The binder covered a mostly helical face of Excreted virulence factor EspC from Nocardia, where aromatic and aliphatic side chains lay among charged ones and ran on into a loop. It was a minibinder of 74 residues that met this surface with two helices. None of these designs was made or tested; every structure and outcome was computed.

The target sequence: MADQDFHVVPEALKLEAEEIRQTSGHWDAAKDKIQGTPMDLNALGSFGKDNAAKFNLATARLATKLREGSASIQSAADGLKTCANHFEGLDADYYRKFGYIDAQLGY

The starting binder: SLEFIEDVKADIREVIDILKQIQKNAKEKEKEGDDDDDEEKEEIKEYLKKAESKEQFLETVLEEVVDIEKALKS

Here is the predicted structure of the unmutated complex.
Amino acid sequence: MADQDFHVVPEALKLEAEEIRQTSGHWDAAKDKIQGTPMDLNALGSFGKDNAAKFNLATARLATKLREGSASIQSAADGLKTCANHFEGLDADYYRKFGYIDAQLGY
Amino acid sequence: SLEFIEDVKADIREVIDILKQIQKNAKEKEKEGDDDDDEEKEEIKEYLKKAESKEQFLETVLEEVVDIEKALKS
């Protein structure tokens, strides 16, 4: 029922938010690795120059997307954490209101 | 969004394909080289290893992106 569902949510959401944040770290690491050292245009003479140039251009585009994706993932993790905090607040408000009603009735 | 994830997958696959072509270029250059020029051969082998390492890493990243996509679709 609703009371049982209500108890589980905040801790589970915080754990999920941490896993999502760790995923953004993997995307940042991938960005750094593909930007770390471009492929040398002249290592194979003219034979491989075009493919090295294509690699360097394509990795620039991919790095931008990985950075944007990591930021979006971090934003989603922050949203889940905020949601978990709101559910904790609702639990506290419910308990406070319920106890007040009992005191007023004098039972 | 799912559309953004498709764009990321496409870009990763493009870079992987280019790295595979670079590996092919390096292997062909190594075969055409003079066996007595050990310094040139070692430089080509190092270049090939760099391309292989980058490809293997990107395959891992692609798997992670696919896993995220599956989670969003379920």

Each step made substitutions in the incumbent, the best binder up to that point.

With lysine in place of Ile18 and arginine in place of Glu64, the target was predicted to be engaged far worse than by the starting design. Ile18, on the first helix, had rested against the target's Lys54 and Phe55, while Glu64 only grazed its His26. No reliable complex emerged, but a positive charge beside the target's lysine was a plausible liability.

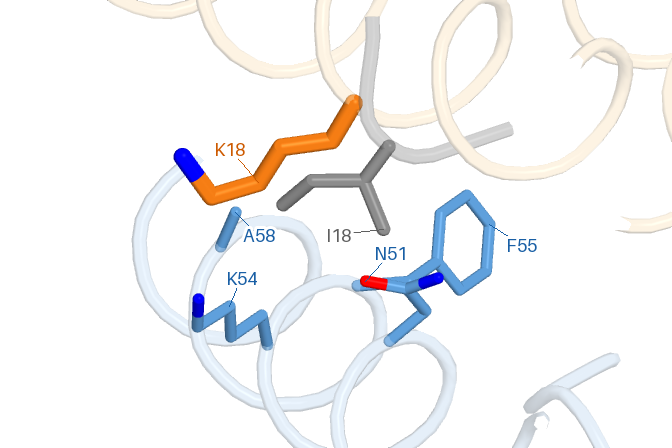
Lysine in place of Ile18, with the old side chain gray, the new one orange, and target residues including Lys54 and Phe55 blue. In every panel, a dashed line is a polar contact in that particular model; only those that persist from model to model count as bonds in the text.

Methionine in place of Phe4, valine in place of Ile12 and proline in place of Leu19 were likely a major setback. The original residues had touched the target's Trp27, Leu62 and Phe55, respectively, and the variant could not be placed with confidence. Proline, which interrupts helical hydrogen bonding, was the natural suspect, though it was not tried alone.

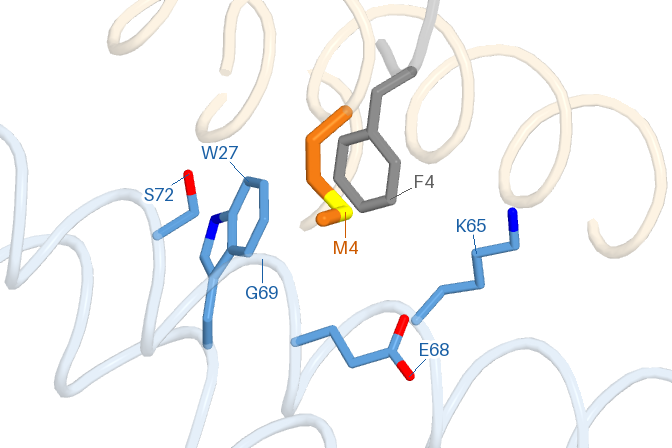
Methionine in place of Phe4, near the target's Trp27, Lys65 and Gly69.

Modeling suggested that, with glutamate in place of Asn25, phenylalanine in place of Lys29 and tyrosine in place of Phe57, the binder lost much of its affinity. Asn25 had hydrogen-bonded to the target's Asn51, Lys29 had leaned on its Leu44, and Phe57 on its Ala30 and Lys33. Without a trustworthy structure, the cause stayed open.

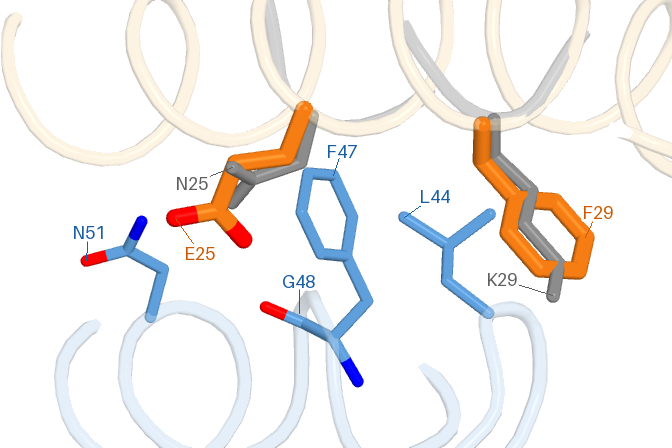
Glutamate in place of Asn25 and phenylalanine in place of Lys29, overlaid on the earlier pose near the target's Leu44, Phe47 and Asn51.

With glutamate in place of Asp11, valine in place of Ile22 and glutamine in place of Glu64, predicted binding was weaker than the incumbent's. Position 11 switched its salt bridge from the target's Lys65 to Arg61, and the shorter valine no longer reached the target's Met39. The binder's Asn25 also lost its hydrogen bond, so several changes may have added up.

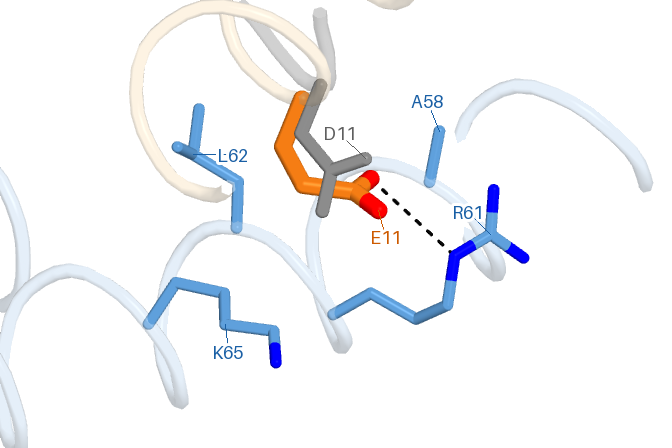
Glutamate in place of Asp11, near the target's Arg61, Leu62 and Lys65.

Phenylalanine in place of Asp11, threonine in place of Gln21 and methionine in place of Asn25 likely set the design far back. No dependable binding mode was found. The hydrophobic newcomers could not reproduce the salt bridge to the target's Lys65 or readily replace the hydrogen bond to its Asn51, which may have contributed.

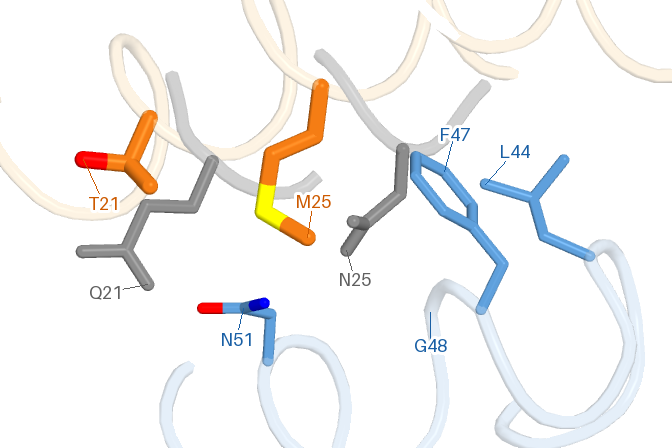
Methionine in place of Asn25 and threonine in place of Gln21, near the target's Phe47 and Asn51.

Given lysine in place of Glu14 and tyrosines in place of Ile44 and Lys54, the binder's modeled affinity fell sharply, and its placement became uncertain. The first substitution reversed a charge paired with the target's Arg61. The others put bulky rings where the binder had met the target's loop at Leu44 and Thr37. Either change could have been responsible.

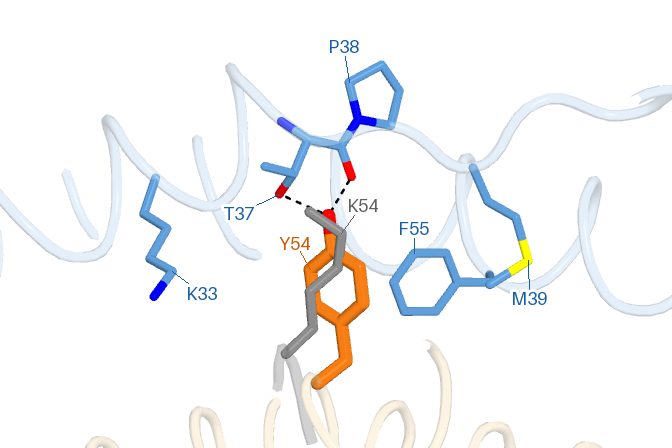
Tyrosine in place of the binder's Lys54, near the target's Thr37, Met39 and Phe55.

With glutamate in place of Asn25 and aspartate in place of Ile68, the target was predicted to be engaged better, and this variant became the incumbent. Glu25 kept the hydrogen bond to the target's Asn51, while Asp68 formed one with its Trp27, whose ring nitrogen is a good donor. The binder's Leu72 also reached the target's Ile20. Neither substitution could be credited separately.

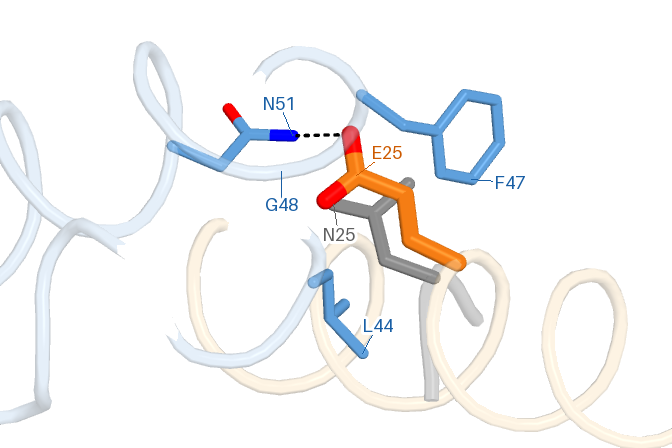
Glutamate in place of Asn25, near the target's Phe47, Gly48 and Asn51.

Glutamine in place of Phe4, the next step's only substitution, was likely a setback. The ring had spread across the target's Trp27, Lys65, Glu68 and Gly69, whereas glutamine offered a hydrogen bond to its Ser72. That polar contact apparently could not repay the lost nonpolar packing.

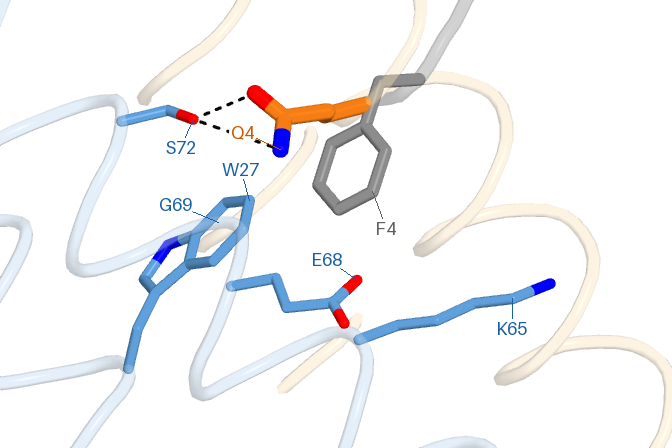
Glutamine in place of Phe4, near the target's Trp27, Gly69 and Ser72.

Modeling suggested that, with leucine in place of Asp68, the binder roughly retained its affinity. Leucine lay against the target's Trp27 instead of hydrogen-bonding to it, so the tryptophan seemed to accept either kind of partner. The incumbent kept its aspartate.

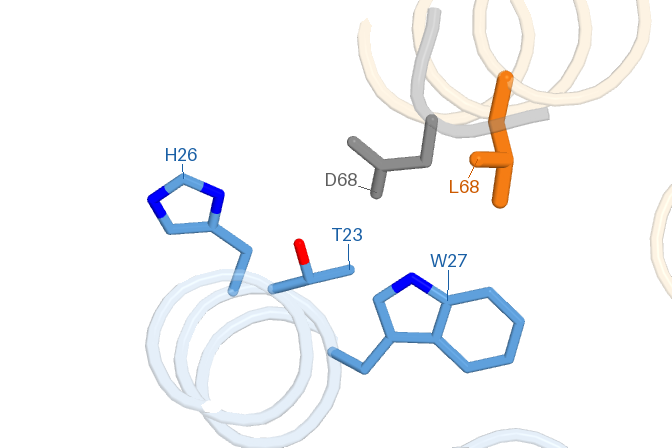
Leucine in place of Asp68, near the target's Thr23, His26 and Trp27.

With glutamine in place of Glu64, now on its own, predicted binding was better than the incumbent's, and the substitution was kept. Glutamate had only brushed the target's His26; glutamine settled against it and made a hydrogen bond. An amide can both donate and accept such bonds, which may have suited the histidine.

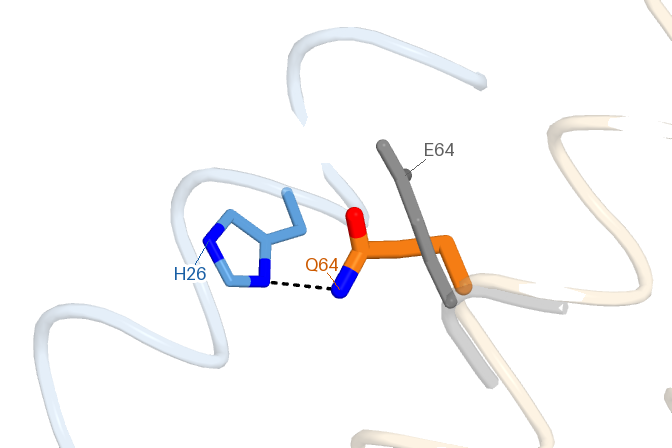
Glutamine in place of Glu64, beside the target's His26.

Glutamine in place of Val15 and arginine in place of Gln64 were likely a step backward. Gln15 added hydrogen bonds to the target's Thr59 and the backbone of its Ala58, but the binder's positions 64 and 68 both lost theirs to the target's His26. That loss, or a larger polar group in a mostly nonpolar spot, could have explained the result.

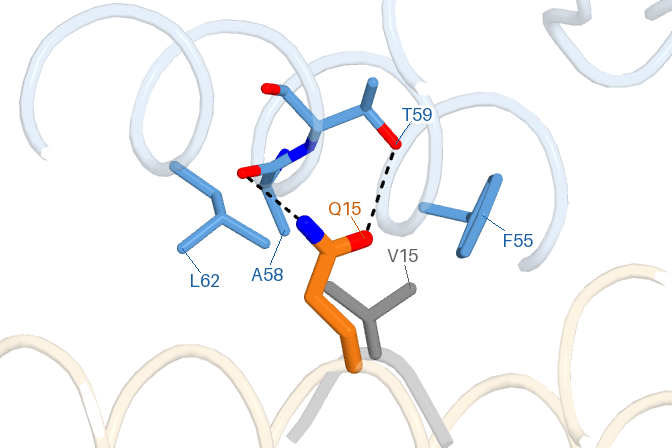
Glutamine in place of Val15, near the target's Phe55, Ala58 and Thr59.

With alanine in place of Val15 and phenylalanine in place of Ala71, the binder was computed to gain affinity, and both were carried forward. Phe71 reached the target's Glu19 and Ile20, where alanine had made no lasting contact. Ala15 retained only the target's Phe55, which the binder's Leu58 now touched too. The benefit may have come from a longer interface, an easier fit in the middle, or both.

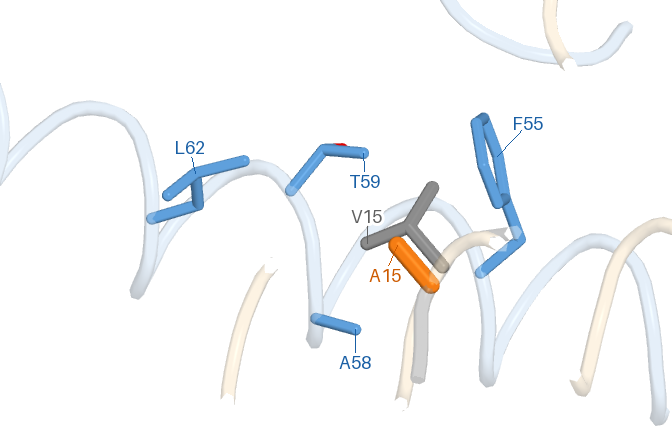
Alanine in place of Val15, near the target's Phe55, Ala58 and Thr59.

With arginine in place of Tyr47 and phenylalanine in place of Lys54, the target was expected to be held less well than by the incumbent. Both positions lost touch with the target's Met39, and phenylalanine could not make lysine's hydrogen bond to the backbone of its Thr37. A poorer fit to the loop seemed the probable cause.

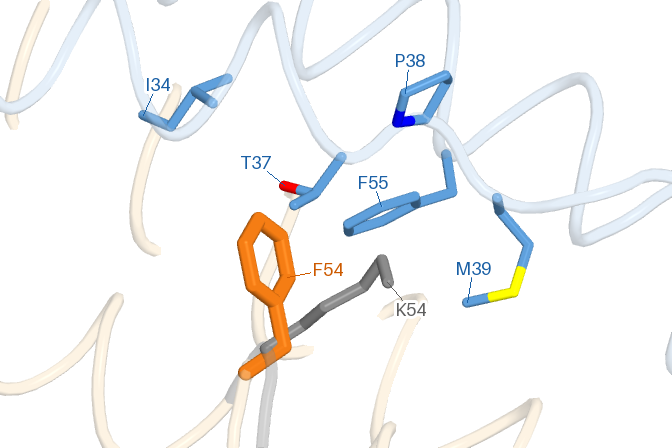
Phenylalanine in place of the binder's Lys54, near the target's Thr37, Met39 and Phe55.

Threonine in place of Val8, glutamate in place of Asp36 and tyrosine in place of Phe57 were likely a wash, and none was kept. Threonine, shaped much like valine, still met the target's Trp27, and position 36 sat in a binder loop without steady target contact. Tyr57 held the target's Lys33 but let go of its Ala30 and Ile34, at no evident net cost.

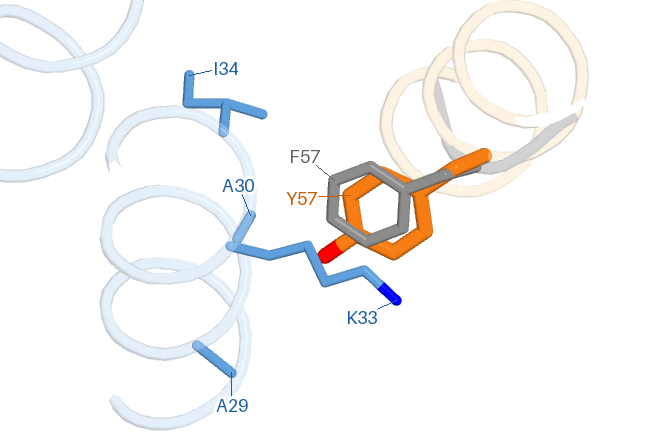
Tyrosine in place of Phe57, near the target's Ala30, Lys33 and Ile34.

Modeling suggested that, with alanine in place of Ile5, lysine in place of Glu43 and leucine in place of Phe57, the binder gained affinity, giving a new incumbent. Leu57 lay against the target's Lys33 and Thr37, while positions 5 and 43 stayed marginal. The binder's Phe4 exchanged the target's Lys65 and Glu68 for Trp27, Ser72 and Ile73. That more hydrophobic setting may have helped, though which substitution brought it about was unclear.

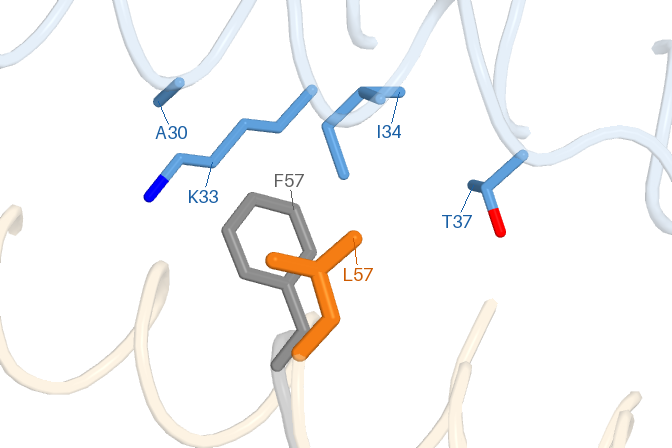
Leucine in place of Phe57, near the target's Lys33, Ile34 and Thr37.

With leucine in place of Phe71, the target was predicted to be engaged about as well as by the incumbent. Leucine covered the target's Glu19 and Ile20 and added its Thr23, suggesting that hydrophobic bulk sufficed without a ring. Phe71 stayed.

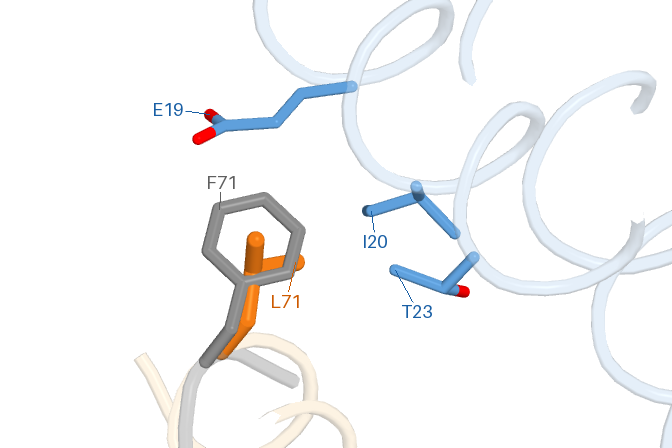
Leucine in place of Phe71, near the target's Glu19, Ile20 and Thr23.

Glutamate in place of Asp11 and leucine in place of Ile12 likely made little difference, and the incumbent stood. Both still touched the target's Leu62. Glu11 again paired with the target's Arg61, but this time the binder's Asp7 took over the salt bridge to Lys65, perhaps compensating.

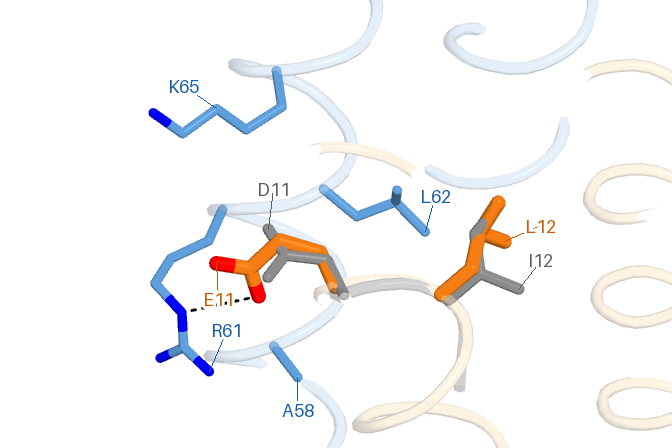
Glutamate in place of Asp11 and leucine in place of Ile12, near the target's Arg61, Leu62 and Lys65.

With methionine in place of Ala15 and tyrosine in place of Leu19, the binder suffered a large loss of predicted affinity. Each larger side chain reached more of the target, yet the binder's Ile18, Ile22 and Ile44 parted from the target's Lys54, Met39 and Leu44, respectively. Extra bulk around the target's Phe55 may have propped the surfaces apart.

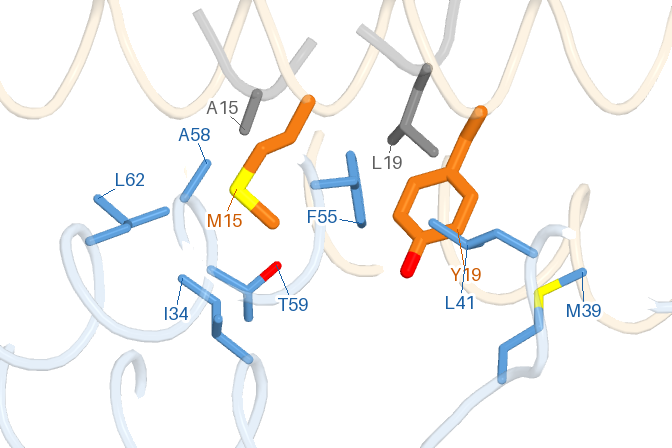
Methionine in place of Ala15 and tyrosine in place of Leu19, near the target's Met39, Phe55 and Leu62.

With alanine in place of Asp11 and phenylalanine in place of Leu57, modeled binding about matched the incumbent's, and neither was adopted. The binder's Asp7 again picked up the target's Lys65, which may have made Asp11 dispensable. Phe57 touched the target's Lys33 and Ile34, while the binder's Lys54 gave up some hydrogen bonding to the loop.

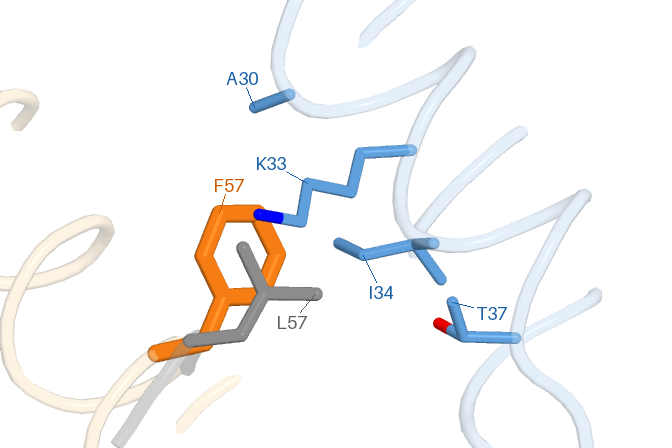
Phenylalanine in place of Leu57, near the target's Lys33, Ile34 and Thr37.

The best design overall therefore carried Ala5, Ala15, Glu25, Lys43, Leu57, Gln64, Asp68 and Phe71. It was predicted to bind far better than the starting design, with a confidently modeled interface.

Its sequence: SLEFAEDVKADIREAIDILKQIQKEAKEKEKEGDDDDDEEKEKIKEYLKKAESKEQLLETVLEQVVDDEKFLKS

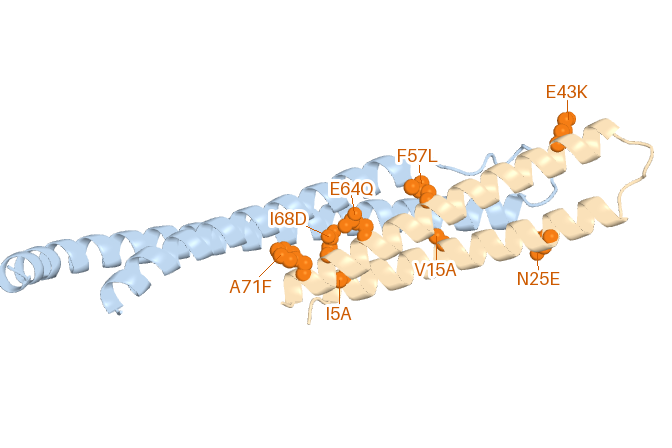
The final complex, with the target pale blue, the binder pale orange, and side chains that differ from the start as orange spheres.

Taken together, the predictions favored a closely fitted hydrophobic core with polar partners at its edges. On the binder's first helix, that meant phenylalanine at position 4 against the target's Trp27, a small residue at 15, and aliphatic side chains at 18, 19 and 22 around the target's Phe55 and Met39. Acidic residues at 14 and at 11 or 7 faced the target's Arg61 and Lys65, and a hydrogen-bonding side chain at 25 met its Asn51.

On the second helix, the predictions favored keeping Ile44, Tyr47 and Lys54 against the target's loop, with glutamine at 64 for its His26 and a sizable hydrophobe at 71 for its Ile20. Position 57 tolerated leucine or an aromatic ring, and 68 aspartate or leucine. They argued against glutamine at 4 and, less certainly because the substitutions came in groups, against added bulk at 15 and 19, proline within the helix, positive charge at 14, 18, 47 or 64, and aromatic rings at 54.